# Editing a minibinder against Kin of IRRE-like protein 3

The target is Kin of IRRE-like protein 3.

Target sequence: MFFFVDLPLVNLSVEPQPVLEGNLIKFHCSAKANPPVTLYRWAKGGSIIREVFGDTYEVIVDHSFFTEPVSCEVTNPLGSTNISRNVDVYFGPRMAAEPQSLQVDLASDAVFNCAWTGNPSLTIVWMKRGSGVVLSNENLLTLKSVRQEDAGKYVCRAVVPRVGAGEKEVSLTVNGKLCY

Starting binder: NEEEEEEEDEEEFEELLQIFIAMLKSAKKKKLNKKSFDKTFRLLIEMKGEEEFKRRFEELLRRQ

Here is the predicted structure of the unmutated complex.
Amino acid sequence: MFFFVDLPLVNLSVEPQPVLEGNLIKFHCSAKANPPVTLYRWAKGGSIIREVFGDTYEVIVDHSFFTEPVSCEVTNPLGSTNISRNVDVYFGPRMAAEPQSLQVDLASDAVFNCAWTGNPSLTIVWMKRGSGVVLSNENLLTLKSVRQEDAGKYVCRAVVPRVGAGEKEVSLTVNGKLCY
Amino acid sequence: NEEEEEEEDEEEFEELLQIFIAMLKSAKKKKLNKKSFDKTFRLLIEMKGEEEFKRRFEELLRRQ
Repeated sequence: MFFFVDLPLVNLSVEPQPVLEGNLIKFHCSAKANPPVTLYRWAKGGSIIREVFGDTYEVIVDHSFFTEPVSCEVTNPLGSTNISRNVDVYFGPRMAAEPQSLQVDLASDAVFNCAWTGNPSLTIVWMKRGSGVVLSNENLLTLKSVRQEDAGKYVCRAVVPRVGAGEKEVSLTVNGKLCY
Repeated sequence: NEEEEEEEDEEEFEELLQIFIAMLKSAKKKKLNKKSFDKTFRLLIEMKGEEEFKRRFEELLRRQ
């Protein structure tokens, strides 16, 4: 007769996925272990979730679950097995940092940065207010050697499919006049 | 609810399509990032499928 003992063999399931921010999600940590499991421990982004003790973790999801994995650590007398999963959370568009309006000298360069985030993947564009011209389709808008006519309001727009859209407006002020 | 979700999806598709057309028109004057442009195209296809995209794209071009 052979006695077989082993660290826990663990599976972590997450339902539903994808999930829109603000909805309930369920993690289930199933294990096969000999000797039997003695402890379940949950963490998110490295921080222990103290209020959860069993094989199930239910929570209202926010955007942070997209970047911070949830882990289940399963322990038996031989040791522990840890497993983690990210959640496919639909969210956004969300502005990580506000772009700043700029005041620059004539003939200088101006750079705007619009840091939109969202899931699923988003589209970002820059346009001057009142214009139909796309000046950039990236986070950065670079205006080289600005002229007085470049002054005005610029908008970065973001669209997150199936979730939403947003915009932010910044101003460019151009200093100086030509000397005689 | 499903009616609000369908209206939100339609508004987002229309906005993204207008942006895509604006990028196409602007490409003659401005150097735009090809990877980001291709990503926007793929998103439009993912939202409505190729046939619906083509129909809506041609309709909007005709109005402009």

Every structure and binding effect here is computed, and none is measured.

## 1. Mutant S36K/L43K

We begin with S36K/L43K, which is predicted to impair binding severely. Both positions lie in the binder's second helix, where S36 hydrogen-bonds to the backbone of target N137 and L43 rests against target S121 and P161. The mutant has no reliable placement, so we cannot trace the loss to either lysine. The starting binder remains our working design.

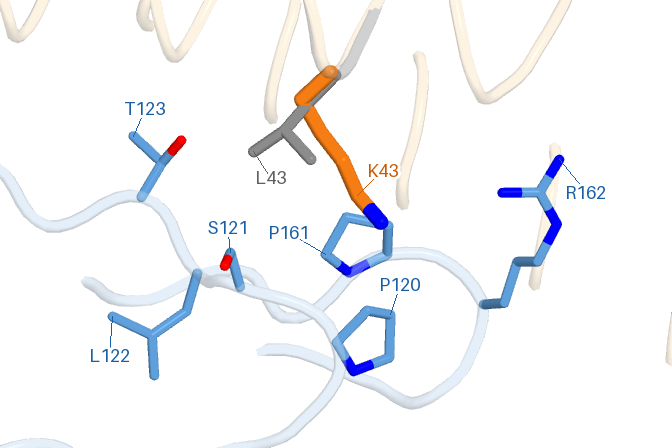
L43K overlaid on the earlier pose near target S121 and P161, with the old side chain gray, the new one orange and target residues blue. Throughout, dashed lines are the polar contacts of just the one model drawn; the text goes by what most predictions agree on, which may be fewer bonds.

## 2. Mutant E12H/L16K/F37Y

By the model, E12H/L16K/F37Y is far less likely to bind. In the first helix, E12 hydrogen-bonds to the target backbone from R162 to G164, and L16 lies against target T123 and V159. F37 only grazes target N137. A charge in leucine's largely nonpolar setting may be costly, but the mutant's position is too uncertain to tell.

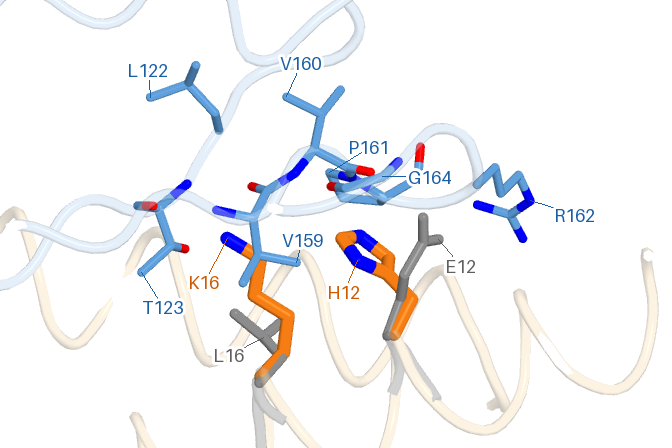
E12H and L16K overlaid on the earlier pose, near target T123, V159, R162 and G164.

## 3. Mutant N33S/M47F

N33S/M47F leaves predicted binding about the same. In the binder's loop, serine keeps the backbone hydrogen bond to target N137 and the contact with E138, as we might expect when the bond needs no particular side chain. F47 retains methionine's contact with target P161 and also engages R162, without evident gain. We keep neither edit.

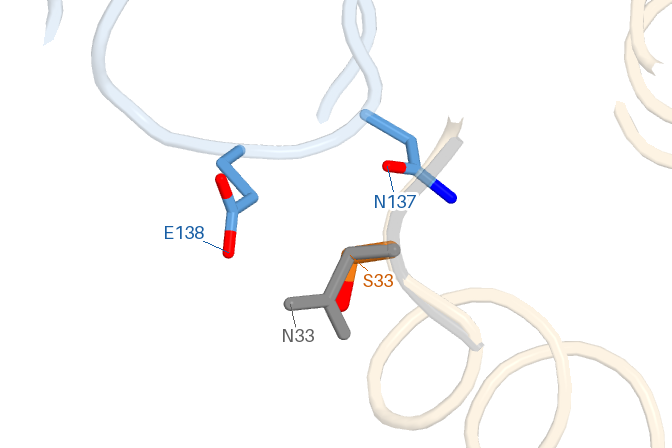
N33S beside target N137 and E138.

## 4. Mutant D9Q/S26N

For D9Q/S26N, the predicted effect is strongly negative. Binder position 9 gives up only a faint contact with target R162. N26, in the first helix, still hydrogen-bonds to the backbone of target V134, but leans on V133 instead of V134, and binder M23 loses target V125. Perhaps the larger side chain disturbs the neighboring nonpolar fit.

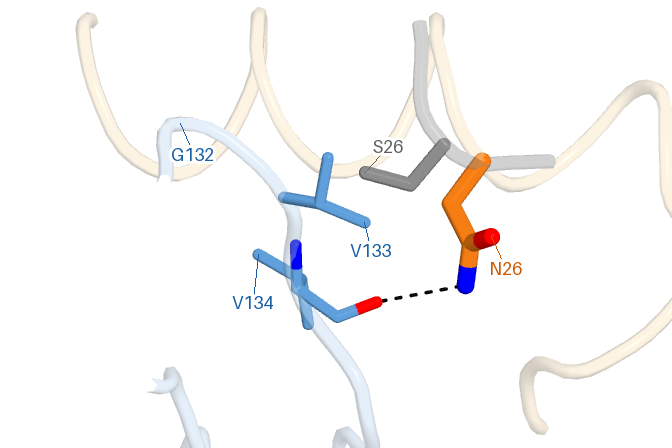
S26N with target G132, V133 and V134.

## 5. Mutant N33G/F37Q

N33G/F37Q is predicted to impair binding. Glycine preserves the backbone bond to target N137 but loses the E138 contact that serine kept. Q37, like the phenylalanine, hardly reaches N137. Elsewhere, binder M23 loses target N137, and binder T40 no longer fits snugly against target T123. Either a more flexible loop or the missing ring could loosen the interface.

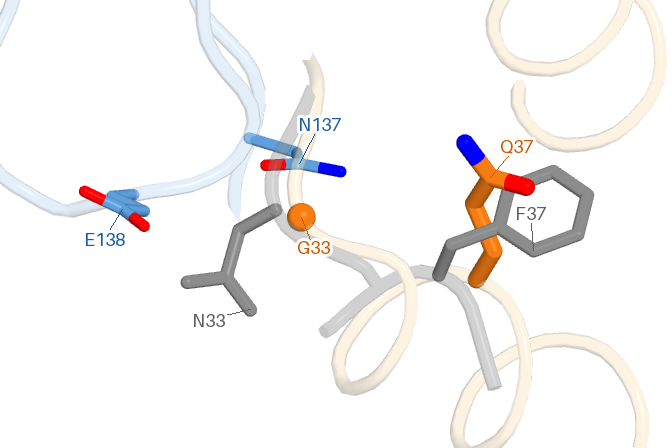
N33G and F37Q near target N137 and E138.

## 6. Mutant L32S/K39Y

With L32S/K39Y, binding becomes much less likely by the model, which cannot settle on a pose. Loop residue L32 normally nestles among target V134, S136 and N137, a space serine is probably too small to fill. K39 normally touches target S121 and hydrogen-bonds to the backbone of L122. Either replacement could be responsible.

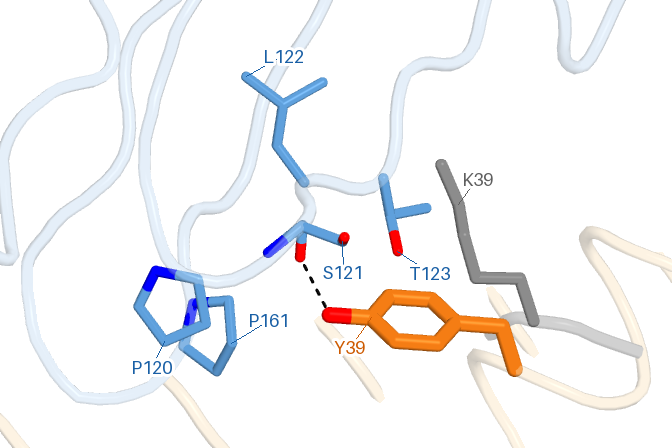
K39Y near target S121, L122 and T123.

## 7. Mutant E12K/E15T/L32F

The predicted effect of E12K/E15T/L32F is also heavily negative, with no dependable pose. Threonine cannot reproduce the salt bridge from binder E15 to target R157, while K12 brings positive charge toward target R162. Both edits may make the first helix a poorer match for these arginines, though F32 could also crowd the loop's contacts.

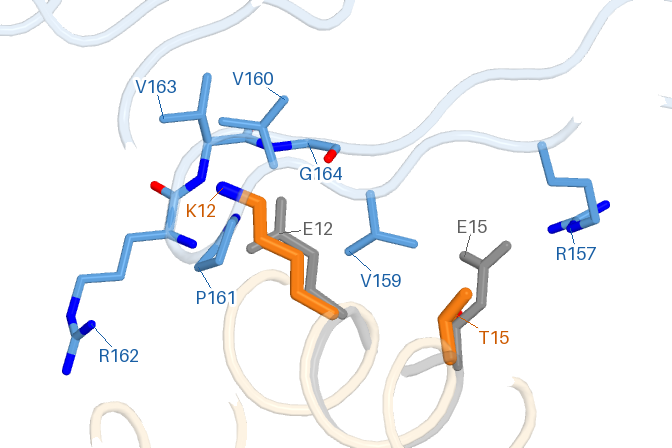
E12K and E15T overlaid on the earlier pose, near target R157, V159 and R162.

## 8. Mutant D9A/E12I/S36K

D9A/E12I/S36K is predicted to improve binding, and it becomes the working design. I12 trades glutamate's hydrogen bonds for close contact with target V163 and G164. K36 lies against target N137, giving up serine's hydrogen bond. A9 makes no lasting contact, and binder I19 now reaches target R157.

Isoleucine plausibly suits the valine and glycine surface, and would be easier to shield from water than a charged group. Still, the three edits share the credit. Notice that S36K also appeared in the first mutant, with a very different result.

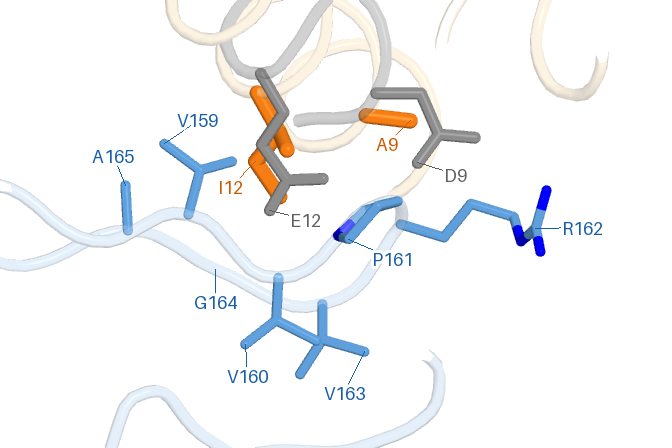
E12I and D9A, with target R162, V163 and G164.

## 9. Mutant A22K/E46I

A22K/E46I is predicted to impair binding greatly. In the working design, A22 of the first helix brushes target M127, G132 and V134, and E46 of the second brushes R162. Lysine may be too long for the first spot, and isoleucine removes a negative charge near an arginine. Without a trustworthy pose, both remain guesses.

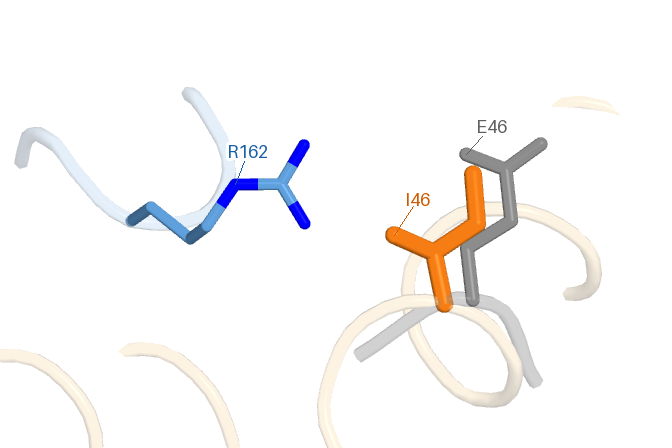
E46I overlaid on the earlier pose, beside target R162.

## 10. Mutant E15Y/A22W/M23L

The model rates E15Y/A22W/M23L much less likely to bind and cannot place it securely. Along the first helix, tyrosine removes the salt bridge to target R157, and tryptophan adds considerable bulk at position 22. Branched leucine may also fail to follow M23 across target V125, V134 and N137. We cannot separate these effects.

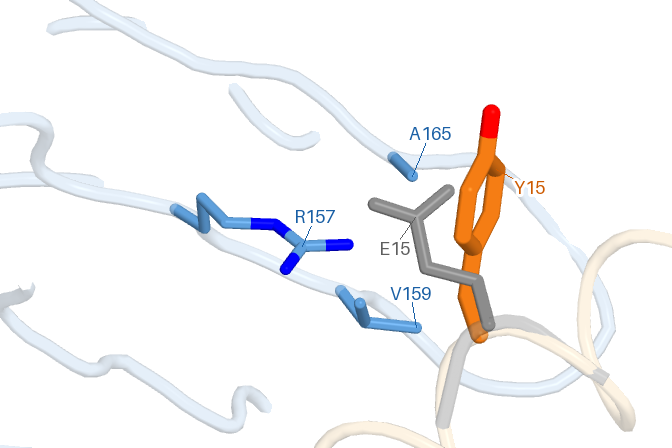
E15Y overlaid on the earlier pose, near target R157, V159 and A165.

## 11. Mutant K36D/F37L/L43F

For K36D/F37L/L43F, all in the second helix, the predicted effect is negative. Where K36 lay against target N137, D36 puts a negative charge close to target E138, suggesting repulsion. L37 stays marginal. F43 adds target P120 to its contacts, and binder K39 gains hydrogen bonds to target S121 and L122, yet these additions do not rescue the mutant.

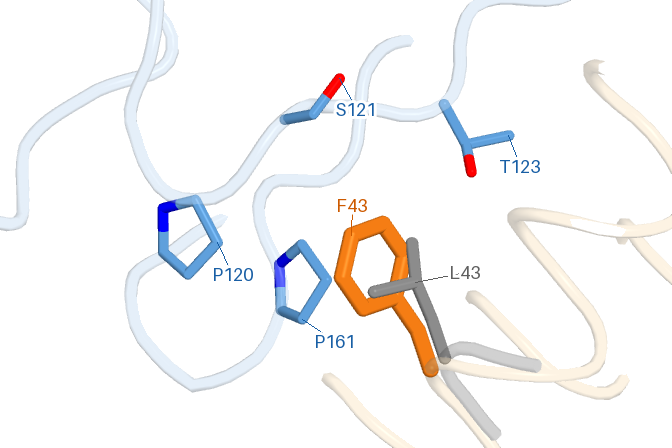
L43F with target P120, S121 and P161.

## 12. Mutant A22N/K30N

A22N/K30N makes binding more likely by the model, and we carry both edits into the working design. N22 settles against target G132, which alanine only brushed. In the loop, K30 touched target V133, whereas N30 hydrogen-bonds to the backbone of V134 and contacts L135. Binder L43 loses target S121 along the way.

Asparagine's short amide is well suited to meeting exposed backbone, which may explain the gain, although neither edit is tested alone.

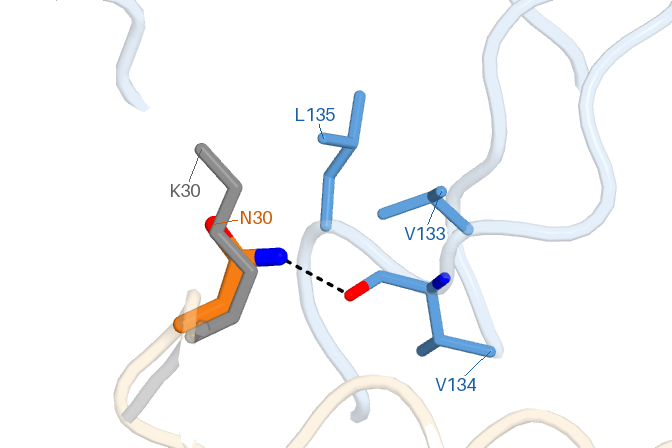
K30N beside target V133, V134 and L135.

## 13. Mutant E14A/K31P

E14A/K31P has essentially no predicted effect. Neither position 14 in the first helix nor position 31 in the loop holds a persistent target contact, before or after. That probably explains the tolerance, and the working design stays as it is.

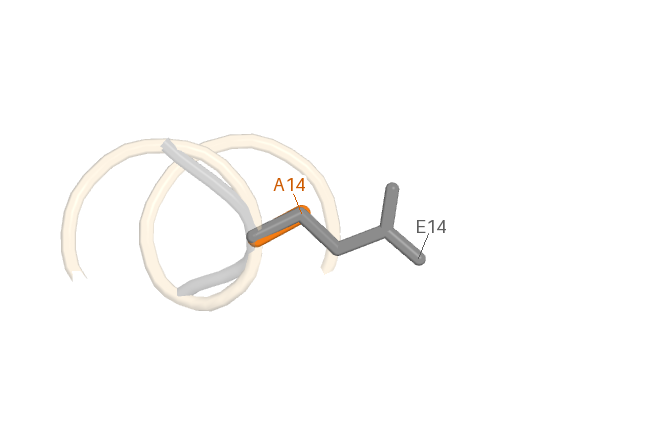
E14A, with no target residue near enough to draw.

## 14. Mutant E15K/L43S/M47L

E15K/L43S/M47L is predicted to impair binding, and the binder adopts a different pose. Position 15 leaves target R157 and V159 for M127, G132 and V134. Positions 43 and 47 both leave target P161: S43 hydrogen-bonds to N137, and L47 meets T123 and V159. Reversing the charge opposite R157 and shrinking a side chain at P161 could both weaken the original arrangement.

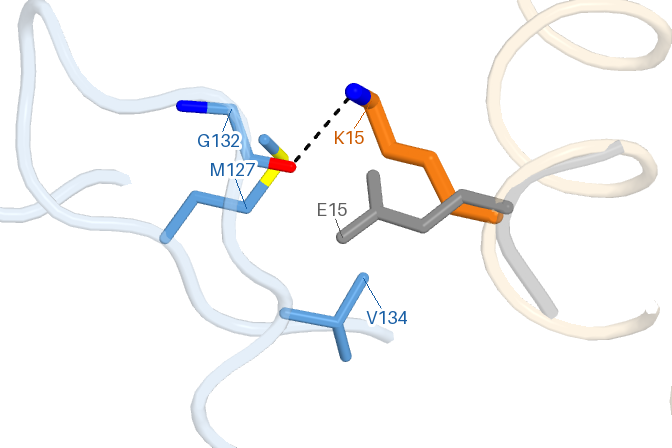
E15K near target M127, G132 and V134, with the old binder overlaid on the new pose.

## 15. Mutant E5Q/N33S/L43K

Predicted binding holds roughly steady with E5Q/N33S/L43K, so we keep the working design. Position 5 stays clear of the target. S33 retains the backbone bond to target N137 but drops the hydrogen bond N33 now makes to E138. K43 preserves the P161 contact, probably through its hydrocarbon stem, and hydrogen-bonds to the backbone of target S121. Binder T40 loses its close fit against target T123.

This mutant carries both lysines from the first one, so their effect appears to depend on the surrounding sequence.

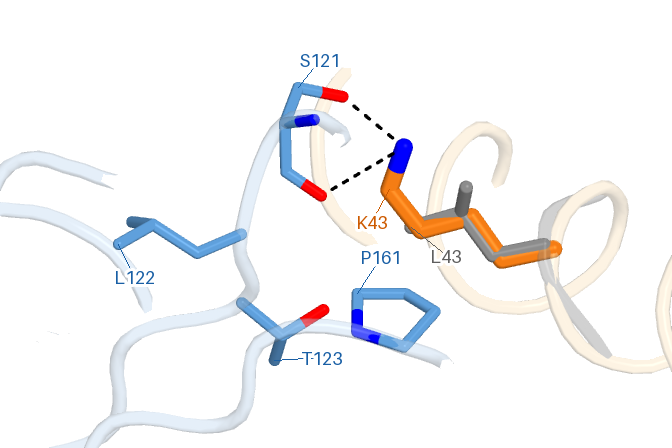
L43K with target S121, L122, T123 and P161.

## 16. Mutant M23Y/K39Q

The predicted effect of M23Y/K39Q is sharply negative. Y23 hydrogen-bonds to target N137 but abandons V125 and V134, and Q39 only skims target S121, where lysine sat firmly. Binder T40 and M47 also lose their close contacts with target T123 and P161. A rigid ring may be unable to fit between the valines as flexible methionine does.

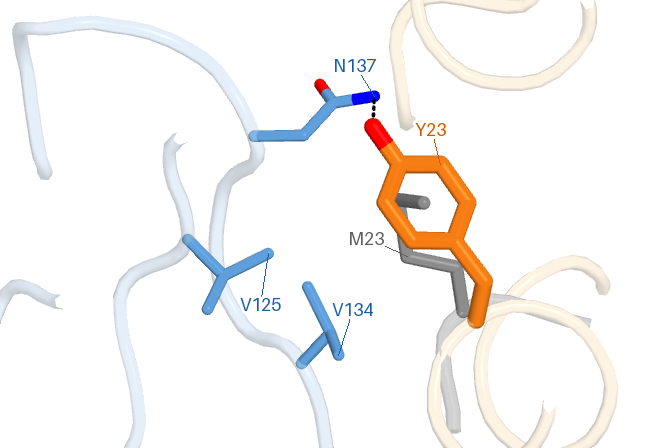
M23Y with target V125, V134 and N137.

## What this target asks of a binder

The best design carries D9A/E12I/A22N/K30N/S36K. It is predicted to bind far better than the start, with a confidently modelled interface.

Final binder: NEEEEEEEAEEIFEELLQIFINMLKSAKKNKLNKKKFDKTFRLLIEMKGEEEFKRRFEELLRRQ

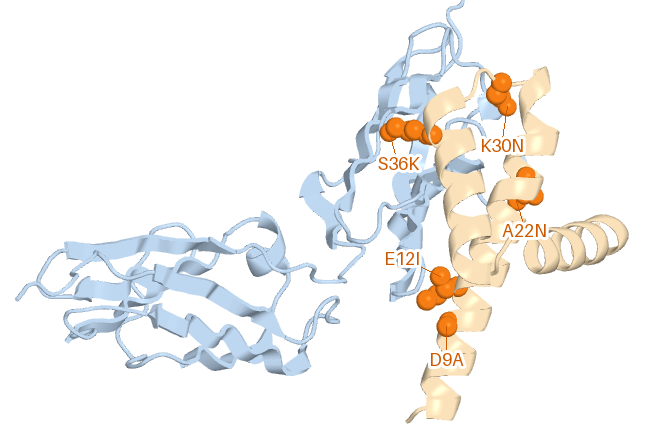
The final complex, with the target pale blue, the binder pale orange and side chains that differ from the start as orange spheres.

Because the edits come in groups, the preferences at individual positions are inferences. On the binder's first helix, the predictions favor a nonpolar face: I12 against target V163 and G164, L16 against T123 and V159, and I19 and flexible M23 against V125. They also favor an acidic residue at 15, opposite target R157.

Along target G132 to L135, they favor compact polar side chains, with N22 against G132 and both S26 and N30 bonding to the V134 backbone. In the loop, L32 supplies nonpolar contact, while position 33 bonds to target N137 through its backbone and accepts asparagine or serine.

On the second helix, they favor K36 at target N137, K39 at S121, T40 hydrogen-bonded to T123 and E46 near R162. Positions 43 and 47 seem to need enough hydrocarbon to cover target P161.

The predictions argue against losing the R157 salt bridge, placing an acid at 36 near target E138, putting aromatic bulk at 22 or 23, and enlarging S26. An added hydrogen bond is a poor guide by itself, since several mutants gain one while their predicted binding falls.